# Mutating a minibinder against the sorting nexin-10 PX domain

The target is the PX domain of human sorting nexin-10.

Target sequence: FVSVWVRDPRIQKEDFWHSYIDYEICIHTNSMCFTMKTSCVRRRYREFVWLRQRLQSNALLVQLPELPSKNLFFNMNNRQHVDQRRQGLEDFLRKVLQNALLLSDSSLHLFLQSHLNS

Starting binder sequence: SSKPEREFLKEAKKLYRKLAKENPKYAEKFLRIVEKEMKKGTADTLLYAVGQYLQKVSPSAAKEFAKFAEKMQDKYMD

Modelled complex:
């Protein structure tokens, strides 16, 4: 099994135009596909987009779950907006991790367990 | 000034001129909203506040601005 949580949204402010939210992505698993049984990393929305694109390119016949839409005028200071996106990102990863064809994807493992970010 | 700031200010000048032709008071409040958000807000609250205001006073300007805002979000935010 693989259990995943997307939690603890945080605003990262580099400057006025380059502010974003990242999220803590934690997994717990007994799957031999993963190096660590438990790990947490932080990822931003753009990195989920990268992951979905990589998964699609590596599995052309697999119908991937959708990401939450970017929503016109997403407001990172609105708790409802942030929680809706957080939940949608969690749902996306849970659906991906339920698909045995995707579990060996190297981009998925980089996304979930590599600390290369920011 | 940064590239995204220059792009936004260019669009803001176009919107200001459009609003001023419709009603000078619309253009004046538009500037106050932009100034407030650039000083105290974030890029996303700026885009949100401008979009909401334009929808109330000039739906055609709001539609044009929504396309611009989506592009800015894709380029610099997220």

All structures and binding outcomes here are computed predictions, not measurements.

## The binder's ends and the target's aromatic loops

The first variant changes binder P to L at position 4, Q to D at 73 and Y to L at 76. P4 rests on target W17 and H18, Y76 on H18, and Q73 grazes target residues 70 to 72. It ranks worse than the starting design, which remains the current lead. No reliable complex emerges, so the cause is unclear.

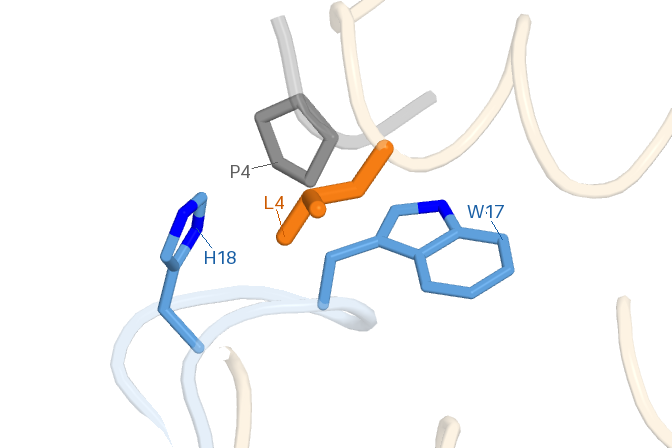
P to L at position 4 beside target W17 and H18, with the old side chain gray, the new one orange and target residues blue. Throughout, dashed lines are the polar contacts of just the one model drawn; only those that persist from model to model count as bonds in the text.

Next come Y to M at position 48 and D to W at 74, replacing a ring against target F73 and a salt bridge to target K70. The variant probably ranks worse. Its placement is uncertain, though losing either interaction could matter.

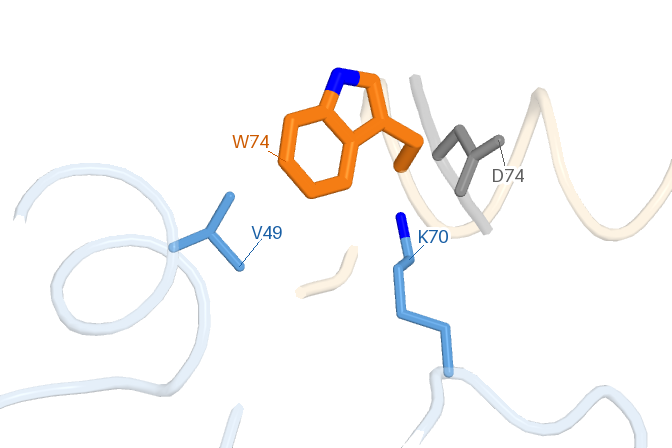
D to W at position 74, with target V49 and K70.

Another variant combines P to T at position 4, A to E at 69 and D to W at 78. A69 has no stable partner, while D78 lies against target Y45 and pairs with target K70. These mutations are predicted to diminish binding. There is no dependable model to show why.

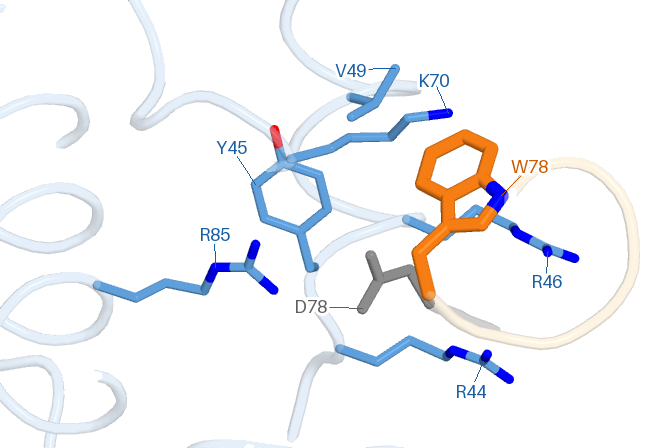
D to W at position 78, near target R44, Y45, R46 and K70.

E to I at position 37 and T to L at 42, both at sites that brush target F16, accompany D to E at 78. The ranking is essentially unchanged. L42 meets target K13, while E78 hydrogen-bonds with target R44 and R46 and moves its salt bridge to target R85. This basic patch appears to accept either acid.

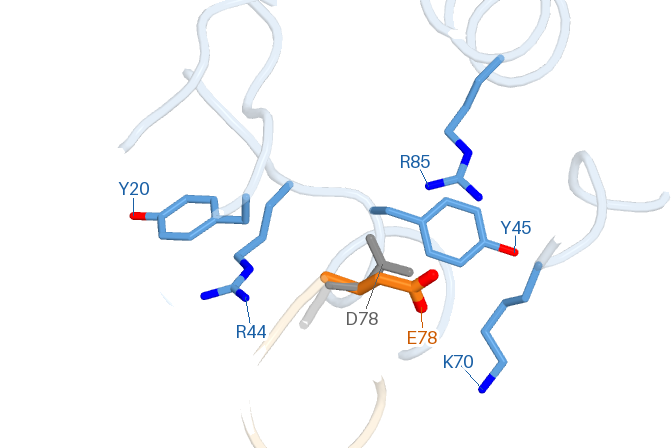
D to E at position 78, among target R44, Y45, K70 and R85.

The next mutations are E to Y at position 5, M to W at 38 and F to M at 65. E5 skims target W17, M38 skims target F16, and F65 makes no lasting contact. The variant ranks level with the current lead and is not kept. Its binding geometry is too uncertain to interpret.

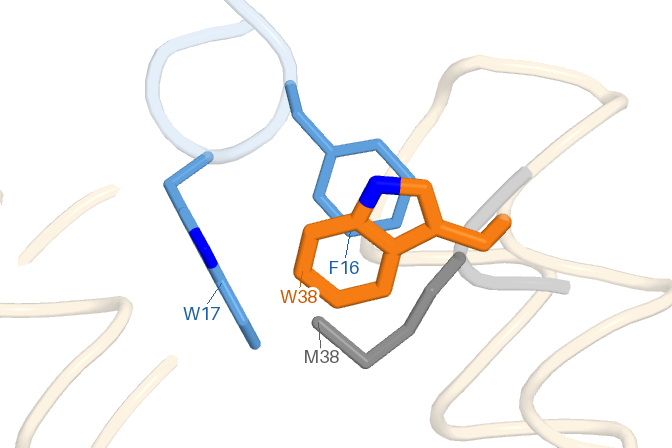
M to W at position 38, beside target F16 and W17.

P to Y at position 4 is paired with T to S at 45, where the threonine lightly touches target N75. The modelled interface deteriorates. No trustworthy pose results; a bulky ring may fit poorly beside target W17, but its effect is not isolated.

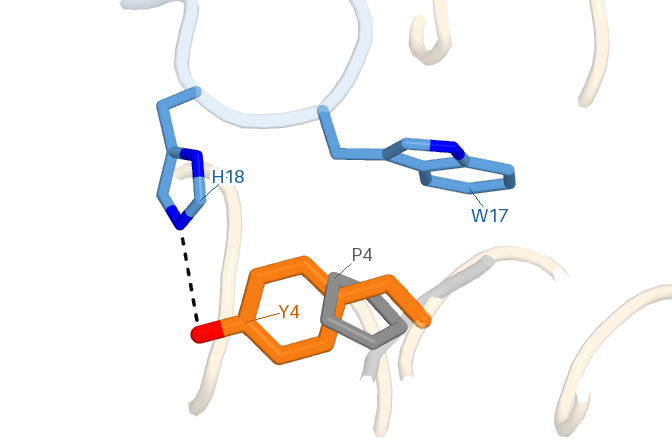
P to Y at position 4, with target W17 and H18.

## The start of helix 3 and the binder's tail

One variant makes R to E at position 17, D to N at 44 and Q to H at 73. Of these binder residues, only D44 engages the target firmly, lying against target M76 and hydrogen-bonding to its backbone. The combination ranks worse. Without a settled pose, no single mutation can be blamed.

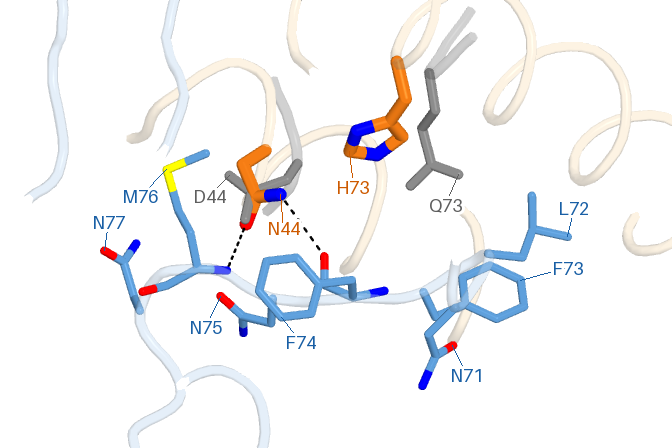
D to N at position 44 and Q to H at 73, along target residues N71 to N77.

In the tail, M to L at position 77 joins D to E at 78. Binder M77 only grazes target W17, R46 and K70. Predicted binding stays about the same. L77 now contacts target W17 and S19, and E78 again pairs with target R85, but these contacts bring no evident advantage.

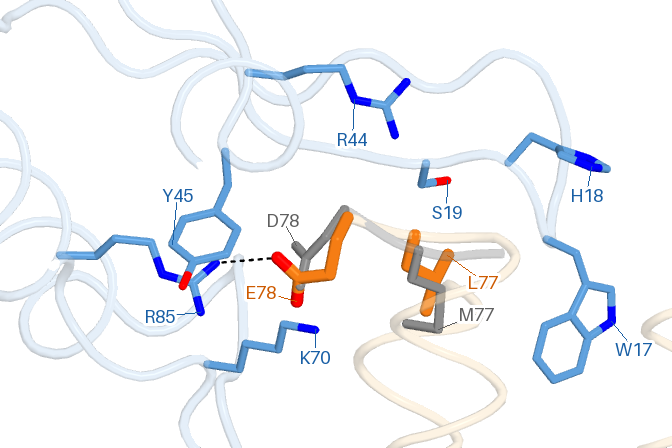
M to L at position 77 and D to E at 78, with target W17, S19, Y45 and R85.

P to Y at position 4 returns alongside A to S at 43. Binder A43 nestles against target F16 and W17 and shares a backbone hydrogen bond with F16. The pair is predicted to diminish binding, leaving the starting design as the current lead. The complex is unresolved; a hydroxyl may suit this aromatic site poorly, although the mutation at 4 could equally be responsible.

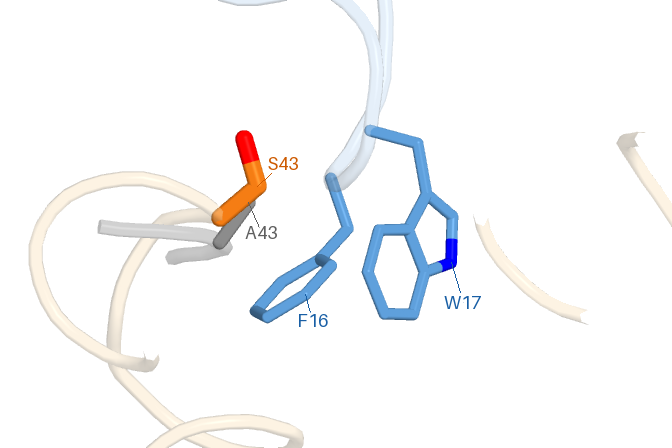
A to S at position 43, beside target F16 and W17.

D to N at position 44, the contact with target M76, is next combined with L to F at 47, where leucine has no consistent partner. The modelled interface improves, and this variant becomes the current lead. N44 hydrogen-bonds to the backbone of both target F74 and M76, and F47 meets target W17, which binder L46 releases. An amide can donate as well as accept hydrogen bonds, and phenylalanine reaches farther than leucine, so either mutation may contribute.

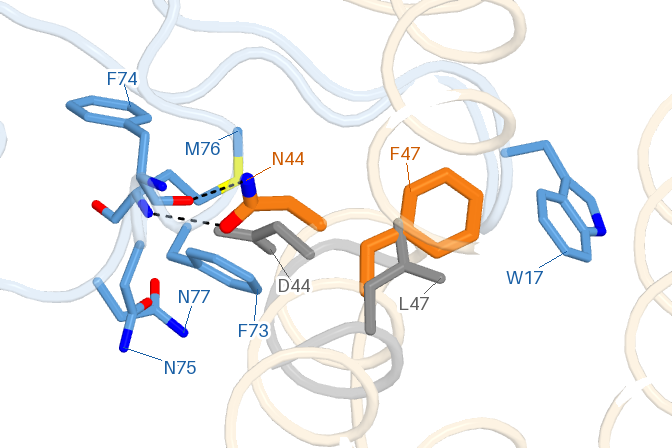
D to N at position 44 and L to F at 47, with target W17, F74 and M76.

On this background come N to V at position 44, removing that amide, and E to H at 70, a binder site without steady contacts. The variant ranks worse. H70 reaches target L72 and V44 still touches target M76, but the backbone hydrogen bonds disappear, and binder Y48 leaves target F73 and N75. Valine's inability to make side-chain hydrogen bonds is a plausible cause.

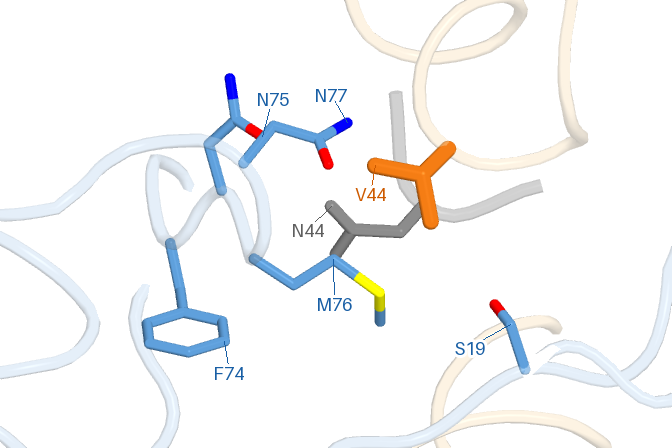
N to V at position 44, near target F74, N75 and M76.

## Target F73 and the basic patch

The following variant carries K to I at position 18, Q to M at 52 and Q to L at 55. Binder K18 makes no regular contact, Q52 brushes target F73, and Q55 rests on it. The modelled interface is about as good as before. M52 and L55 both contact F73, while binder D74 loses its salt bridge to target K70, so gains and losses may cancel.

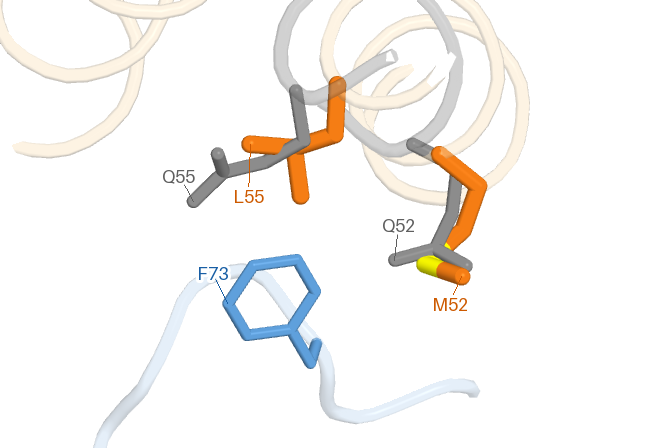
Q to M at position 52 and Q to L at 55, around target F73.

Q to M at position 52 recurs with S to K at 60 and E to D at 70, the latter two replacing residues with no stable target partner. The ranking hardly moves, and the current lead stays. M52 contacts target F73 and D70 forms a salt bridge with target K70; the contacts do not explain the lack of benefit.

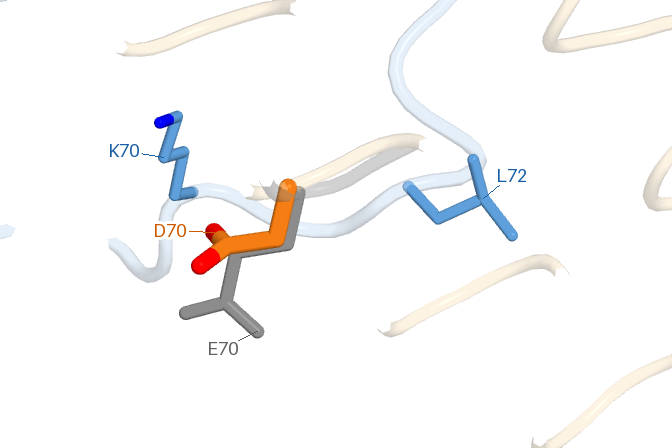
E to D at binder position 70, with target K70 and L72.

Y to V at position 48 comes with D to W at 78. In the current lead, Y48 touches target F73, N75 and H81, while D78 contacts target Y20 and Y45 and forms salt bridges with target R44 and R46. Predicted binding is little changed, and neither mutation is kept. V48 retains F73 and N75, whereas W78 only skims the surface, suggesting that the terminal salt bridges are dispensable here.

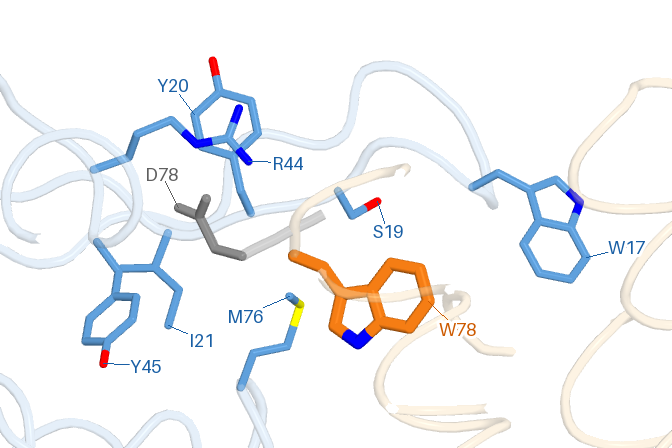
D to W at position 78, near target W17, Y20, R44 and Y45.

## Helix 4 and target residues 70 to 73

The binder next receives E to K at position 70 and Q to L at 73. E70 lacks a steady partner, and Q73 makes a backbone hydrogen bond to target R46. The pair is predicted to boost binding and is carried forward. L73 lies against target K70 and N71, and backbone hydrogen bonds from binder positions 73 and 77 shift from target R46 to target K70. Leucine may suit the aliphatic stem of that lysine, although the binder's new K70 could help without lasting contact.

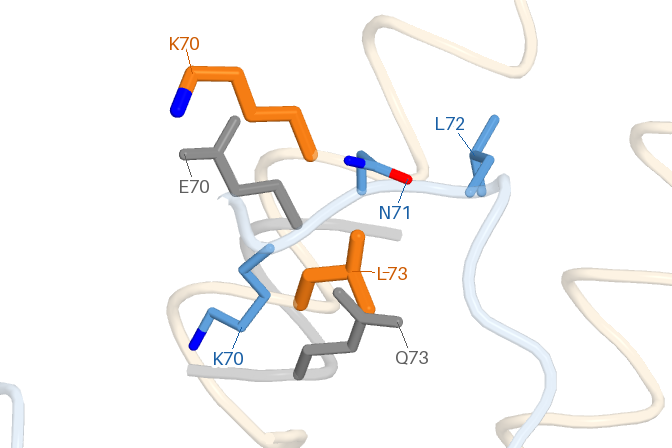
Q to L at position 73 and E to K at 70, beside target K70, N71 and L72.

Another variant brings F to I at position 30, Q to M at 52 and A to L at 62. Binder F30 and A62 have no persistent target contacts, and Q52 only grazes target F73. It ranks far better and becomes the current lead. M52 and L62 both press against F73, while I30 remains without a partner. Since M52 gave no gain in earlier combinations, L62 or joint hydrophobic enclosure of the ring may be responsible; an effect of I30 on the fold is also possible.

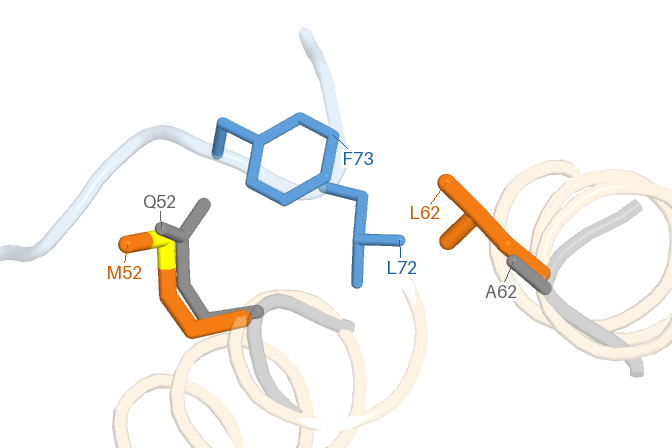
Q to M at position 52 and A to L at 62, with target L72 and F73.

P to I at position 24, K to D at 70 and L to Y at 73 are then made together. Among the old residues, only L73 holds the target, at its K70 and N71. The modelled interface deteriorates. Backbone hydrogen bonds from binder positions 73 and 77 return to target R46, and binder F47 loses target L72, although D74 regains its salt bridge. Tyrosine may fit this loop less well, but the charge reversal could also contribute.

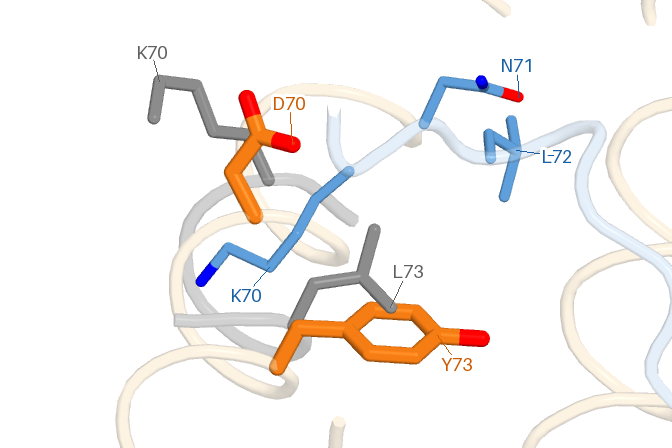
L to Y at position 73 and K to D at 70, near target K70, N71 and L72.

## The whole interface

The best design ranks far better than the start and has a confidently predicted interface. Its new residues are I30, N44, F47, M52, L62, K70 and L73.

Final binder sequence: SSKPEREFLKEAKKLYRKLAKENPKYAEKILRIVEKEMKKGTANTLFYAVGMYLQKVSPSALKEFAKFAKKMLDKYMD

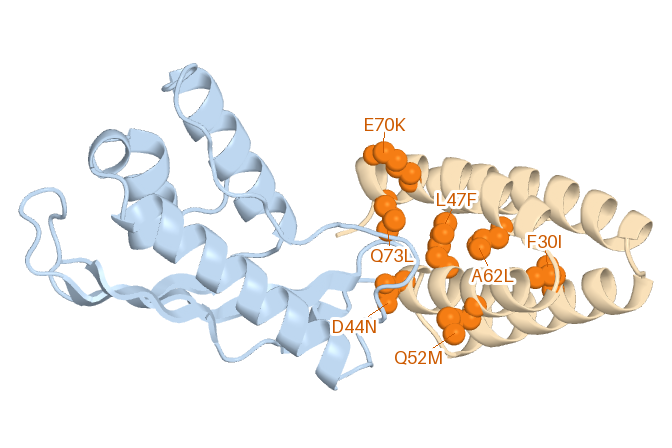
The final complex, with the target pale blue, the binder pale orange and side chains that differ from the start as orange spheres.

The predictions favor nonpolar coverage of two aromatic target loops. Target F16 and W17 take a small A43 and hydrophobic P4, F8, L46, F47 and M72 from the binder. Target L72 and F73 take binder F47, Y48, M52, L62 and F65, and the largest gain accompanies added aliphatic side chains around F73. The models also favor an amide at binder position 44 to bond with the target backbone, and leucine at 73 against target K70 and N71. These preferences are inferred from combined mutations.

Replacing binder P4, or introducing serine at 43, valine at 44, or aspartate, histidine or tyrosine at 73, occurs only in variants that rank worse and is best avoided. New salt bridges bring no clear predicted benefit, so fitting the two loops appears to matter more than matching the target's charges.